# A minibinder against a ubiquitin-like domain from Lactobacillaceae

The target is a ubiquitin-like domain-containing protein from Lactobacillaceae, and the sequence shown may be one domain of it.

Target sequence: MIVEERWIRLELIYQKQSLDLKIRRQMTVAQLDQRLKPLLRQQFGIQTAFQLRLWQRSQKFEGSIGDLAIGDGERLIVELVAN

The starting design is a 94-residue minibinder: SASLKEKVDVLRSILKQIAENPNAVNYPQAAEKAMNEIAKIGGVKSGEELINLMIQALSKKEAKEFADLVGKIKTEEDLKKLVEKLMKVLKEKQ

Predicted structure:
Amino acid sequence: MIVEERWIRLELIYQKQSLDLKIRRQMTVAQLDQRLKPLLRQQFGIQTAFQLRLWQRSQKFEGSIGDLAIGDGERLIVELVAN
Amino acid sequence: SASLKEKVDVLRSILKQIAENPNAVNYPQAAEKAMNEIAKIGGVKSGEELINLMIQALSKKEAKEFADLVGKIKTEEDLKKLVEKLMKVLKEKQ
Repeated sequence: MIVEERWIRLELIYQKQSLDLKIRRQMTVAQLDQRLKPLLRQQFGIQTAFQLRLWQRSQKFEGSIGDLAIGDGERLIVELVAN
Repeated sequence: SASLKEKVDVLRSILKQIAENPNAVNYPQAAEKAMNEIAKIGGVKSGEELINLMIQALSKKEAKEFADLVGKIKTEEDLKKLVEKLMKVLKEKQ
């Protein structure tokens, strides 16, 4: 049986730039990181390692996205990881 | 309305993502207009619904084959013919 609400809209923020992204709710954060590499390179010019953090929340952005208590419009901060 | 290039680019991207991992599909919200226009060609009510159908019905091999075909599209008529072919496959597998 197909369940409703398969897509979540997230806002990715890097400095003063943003990108609204539609993702499948059943993705893991690891899968999202992998998918974002070409997008963040194209949209934000990021060519190095990065990580995602929930804006103004202490909860770690990890594991299965569907298990996190997040909804449409949740903001994620893109942070560069030092080499 | 979305350009041919925008429609080809987003459709190809979605199909390639399905071919790699159907559980890990994403697209920029800015591309939703192009996906909605593709869905309209196939008689599907939204781009999200069309993507859901593709994820549910296409094998990874089929998604790769369609992605390659989309990459060869040169005209709106090519796109229409490709979408019609895609819809036949999606409907047969429901």

The site on the target spans strand residues W7, R9 and L19 through R24, helical residues Q31, L32, R35, L36 and L39, and loop residues R6 and M27. The binder meets it with three helices, a loop and a short strand that pairs with the target's backbone.

All structures and changes in binding described here are predictions, not measurements. Every mutation is in the binder, and each mutant is compared with the parent sequence, the best design up to that point.

Mutant 1. A24→Q/N26→Q is predicted to weaken binding. The loop glutamine at 24 keeps alanine's contacts with target M27 and Q31 and still hydrogen-bonds to target R35. The strand glutamine at 26 stays against target L21 and I23 and also reaches R35. Binder Q17, however, loses its hold on that arginine. The longer side chains may displace it, but neither mutation can be blamed separately.

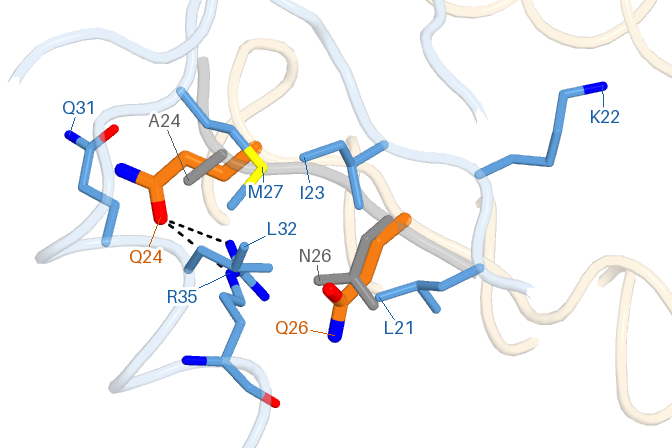
A24→Q/N26→Q near target L21, I23, M27, Q31 and R35, with old side chains gray, new ones orange and target residues blue. Here and below, any dashes link polar atoms that lie close in one sampled model; the discussion ignores those that don't recur across predictions.

Mutant 2. With E32→K, computed binding goes down sharply. The glutamate, in the second helix, forms a salt bridge with target K22, whereas the mutant has no reliable modelled placement. Reversing the charge probably turns attraction into repulsion.

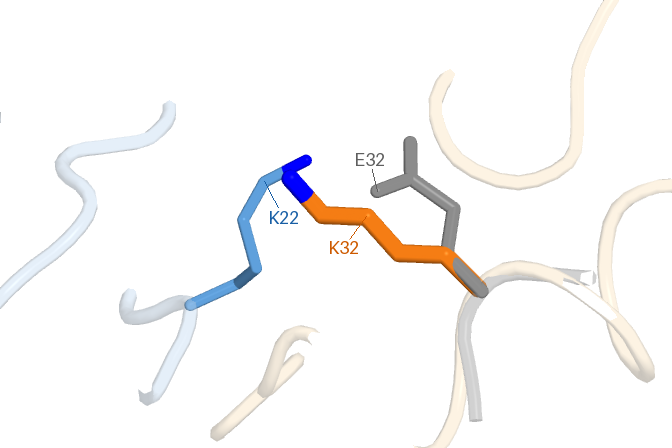
E32→K beside target K22, overlaid on the parent's pose.

Mutant 3. E20→F/Y27→L badly underperforms in silico. It removes the first helix's salt bridge to target R35, along with the strand's aromatic ring against target W7 and K22. No dependable complex emerges, and either loss could contribute.

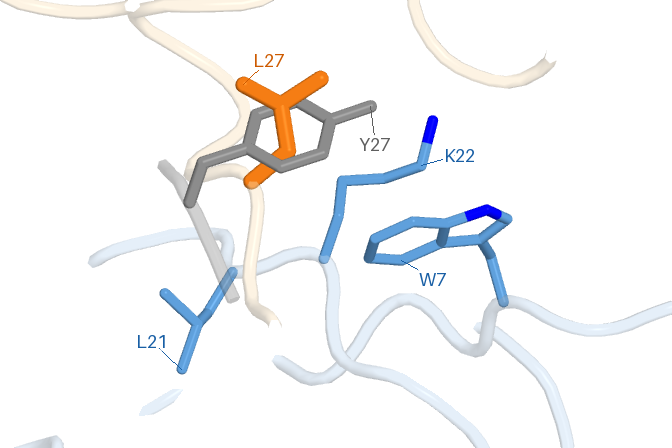
Y27→L near target W7, L21 and K22, overlaid on the parent's pose.

Mutant 4. A24→G is predicted to impair binding. The backbone hydrogen bond to target R35 survives, and binder N21 adds another, but the contacts with target M27 and Q31 disappear. Alanine's methyl group appears to fill useful space, and glycine may also loosen the loop.

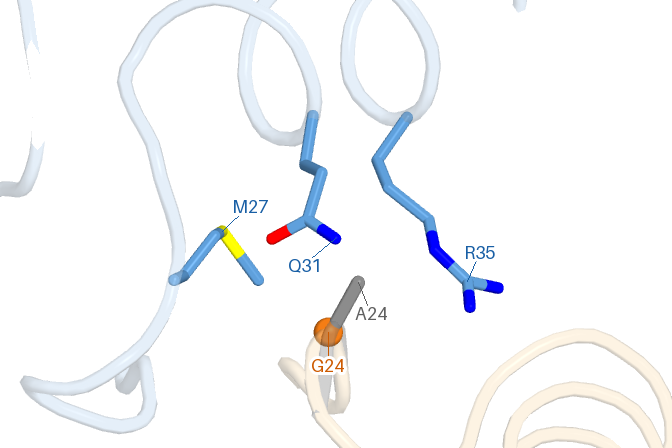
A24→G near target M27, Q31 and R35.

Mutant 5. I55→Y is predicted to weaken binding greatly. The isoleucine, in the third helix, rests against target R24. Tyrosine can pair well with arginine, but here the binder's position becomes uncertain, perhaps because the ring is too bulky.

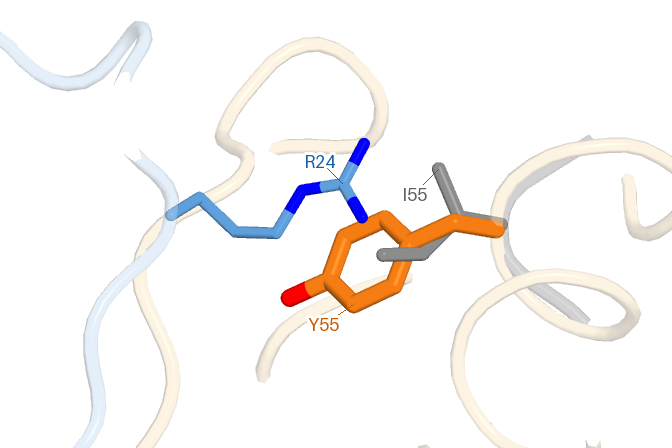
I55→Y beside target R24, overlaid on the parent's pose.

Mutant 6. Computed binding drops steeply with E48→Q. This third-helix glutamate lies against target W7 and forms a salt bridge with target K22, and the mutant cannot be placed with confidence. Since glutamine has nearly the same shape, the missing charge is the likely cause.

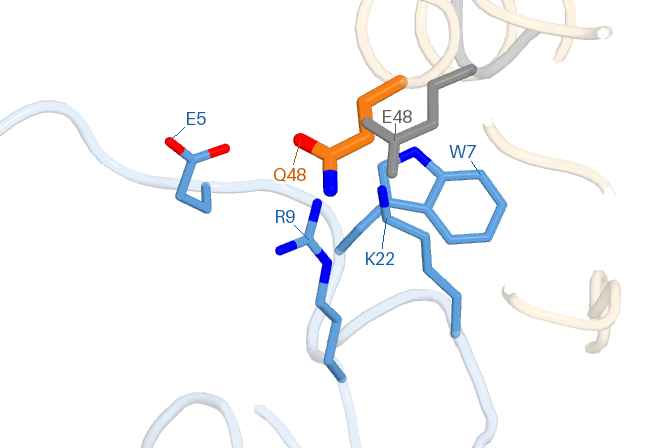
E48→Q among target E5, W7, R9 and K22.

Mutant 7. E32→L is predicted to impair binding severely. Leucine cannot replace the salt bridge to target K22, and the modelled complex is again unreliable. With neutral and positive replacements both faring poorly, the negative charge itself seems to matter.

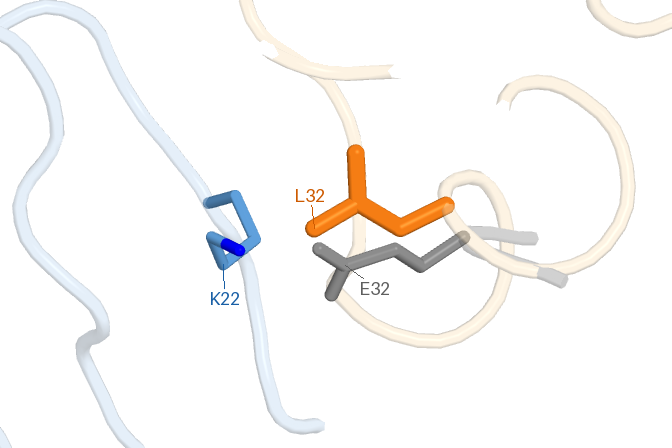
E32→L beside target K22, overlaid on the parent's pose.

Mutant 8. E20→M underperforms in silico. Methionine is long and flexible, but it cannot reproduce glutamate's salt bridge with target R35, and no clear binding arrangement is found. The result suggests that losing this charge also contributes in mutant 3.

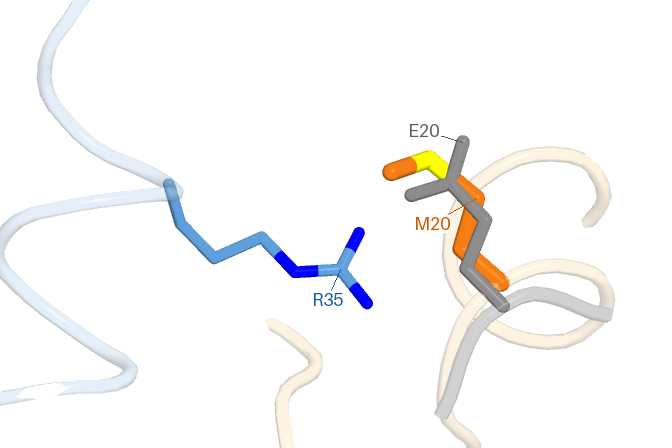
E20→M beside target R35.

Mutant 9. For A24→L, computed binding goes down. Alanine fits against target M27 and Q31, while the leucine mutant yields no trustworthy geometry. Together with the glycine and glutamine mutants, this points to room for a methyl group and little more. The starting design remains the parent sequence.

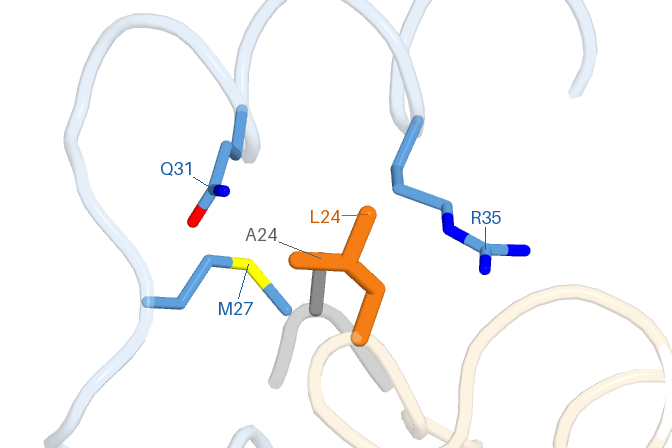
A24→L near target M27, Q31 and R35.

Mutant 10. Y27→F/P28→T is predicted to improve binding. Phenylalanine keeps tyrosine's contacts with target W7 and K22, including the backbone pairing with K22. Next along the strand, threonine settles against target L19 and L39, which proline only grazes. Elsewhere, binder P22, E32 and I55 gain contacts with target R24, K22 and W7, respectively. Binder Q29 loses its packing against target R9 and D20, and binder N52 its hydrogen bond to R24. Better contact with the leucines is a plausible explanation, although the two mutations are not separated. This becomes the parent sequence.

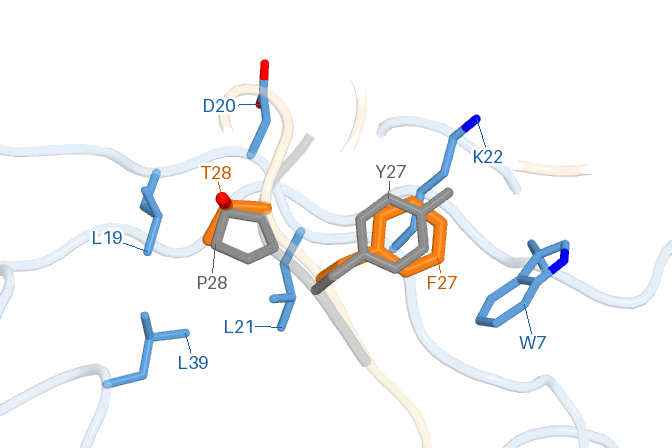
Y27→F/P28→T near target W7, L19, K22 and L39.

Mutant 11. E48→M sends computed binding far down. Methionine might suit the ring of target W7, but it gives up the salt bridge to target K22, and the binder has no well-defined placement. As with glutamine, a similar length does not seem to compensate for the charge.

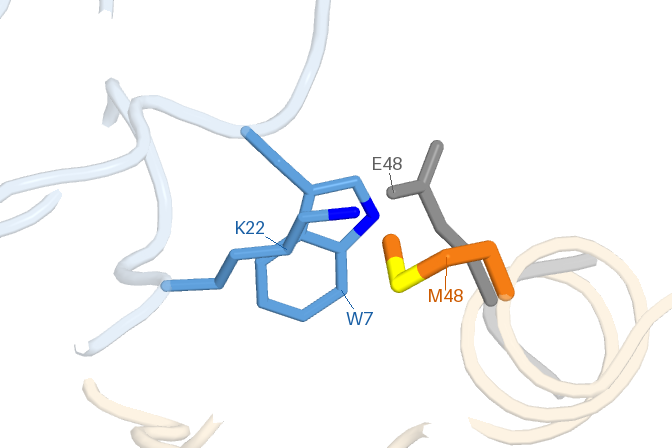
E48→M near target W7 and K22, overlaid on the parent's pose.

Mutant 12. V25→I leaves computed binding essentially unchanged. This strand residue keeps its contact with target W7 and its backbone pairing with target R24, and now also leans against R24. The added contact brings no evident benefit, so valine stays.

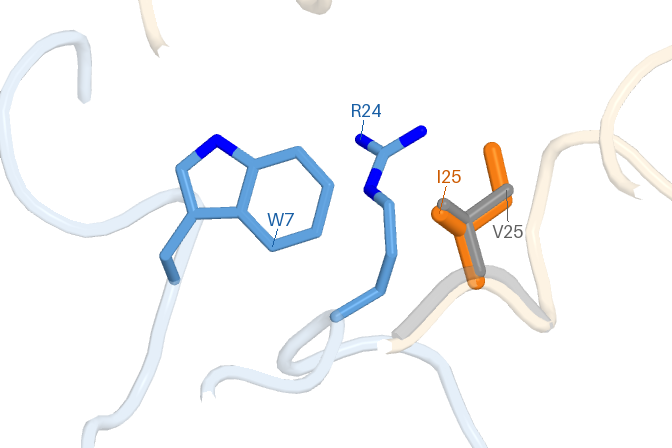
V25→I near target W7 and R24.

Mutant 13. N52→D is predicted to strengthen binding. In the third helix, aspartate keeps asparagine's hydrogen bond to target W7, fits more closely against that residue and adds a salt bridge with target R24. Binder P22 loses its backbone hydrogen bond to R24, but gaining a complementary charge at almost no change in size probably outweighs this. The mutation joins the parent sequence.

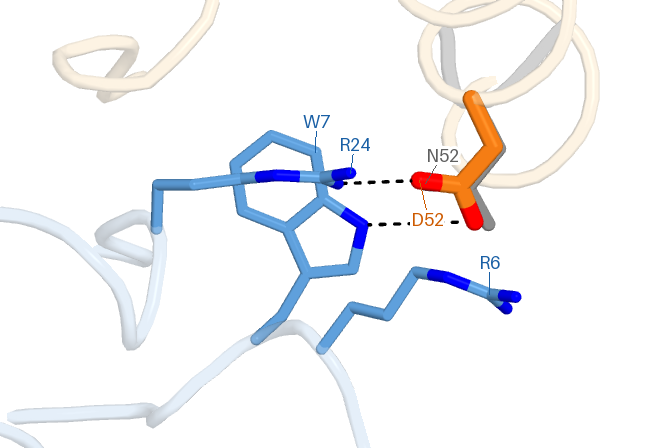
N52→D near target R6, W7 and R24.

Mutant 14. T28→I outperforms the parent sequence in silico. Both residues touch target L19 and L39, but isoleucine offers a larger, wholly nonpolar surface that likely suits leucines better, while keeping the branched shape that strands favor. Binder Q29 regains its packing against target R9 and D20, and binder A24 meets target R35 more closely. Binder V25 and I55 ease away from target W7, and binder E32 packs less against target K22. Isoleucine is carried forward.

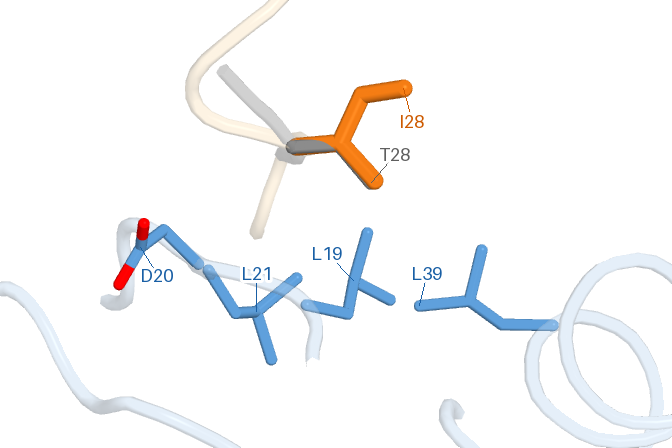
T28→I near target L19, D20, L21 and L39.

Mutant 15. E48→D is predicted to weaken binding. Aspartate retains both the contact with target W7 and the salt bridge to target K22, and binder E32 draws closer to that lysine, so the contacts do not explain the decline. The shorter side chain may make the same interactions with poorer geometry. Glutamate stays.

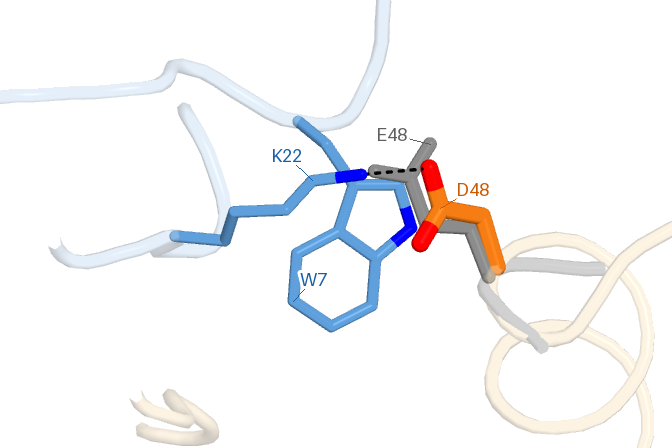
E48→D near target W7 and K22.

Mutant 16. With N26→I, computed binding goes up. The strand asparagine touches target L21 and I23; isoleucine keeps both and extends to target M27 and R35, although binder A24 gives up its packing against R35. A branched hydrocarbon probably suits this largely nonpolar patch better than an amide does, which is also consistent with the glutamine in mutant 1. This becomes the parent sequence.

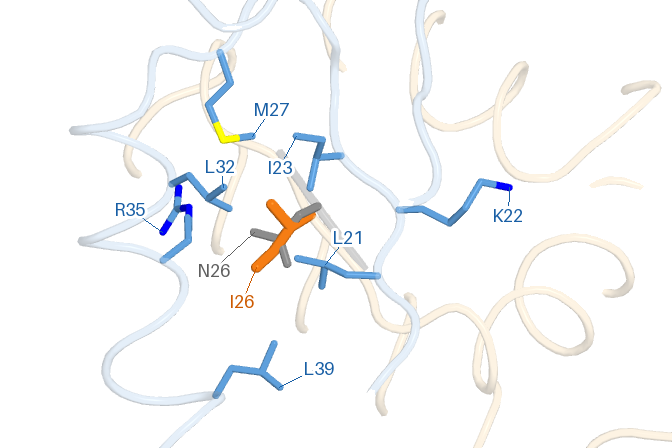
N26→I near target L21, I23, M27 and R35.

The best design overall is mutant 16, which differs from the start by N26→I/Y27→F/P28→I/N52→D. It is predicted to bind far better than the starting design, and its interface is modelled with confidence.

Final sequence: SASLKEKVDVLRSILKQIAENPNAVIFIQAAEKAMNEIAKIGGVKSGEELIDLMIQALSKKEAKEFADLVGKIKTEEDLKKLVEKLMKVLKEKQ

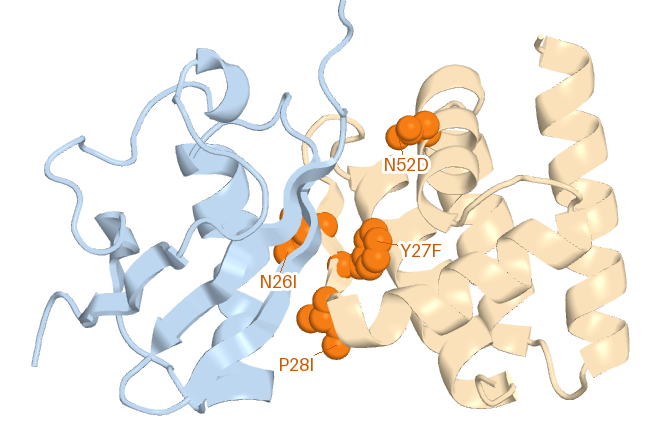
The final complex, with the target pale blue, the binder pale orange and the side chains that differ from the start as orange spheres.

For this target, the predictions favor a nonpolar binder strand flanked by acidic side chains. Along the strand, they favor isoleucine at 26 against target L21, I23 and M27, and at 28 against target L19 and L39. An aromatic ring at 27 and valine or isoleucine at 25 lie on the side facing target W7. Backbone hydrogen bonds from binder 27 and 29 to target K22 and D20 hold the pairing in register.

Around this core, the predictions favor binder E32 and E48 for target K22, binder E20 for target R35, and binder D52 for target R24. They argue against neutralizing any of these glutamates, reversing the charge at 32 or shortening the side chain at 48. Size also appears to matter at the edges: binder position 24 does better with alanine than with glycine or leucine, and position 55 much better with isoleucine than with tyrosine.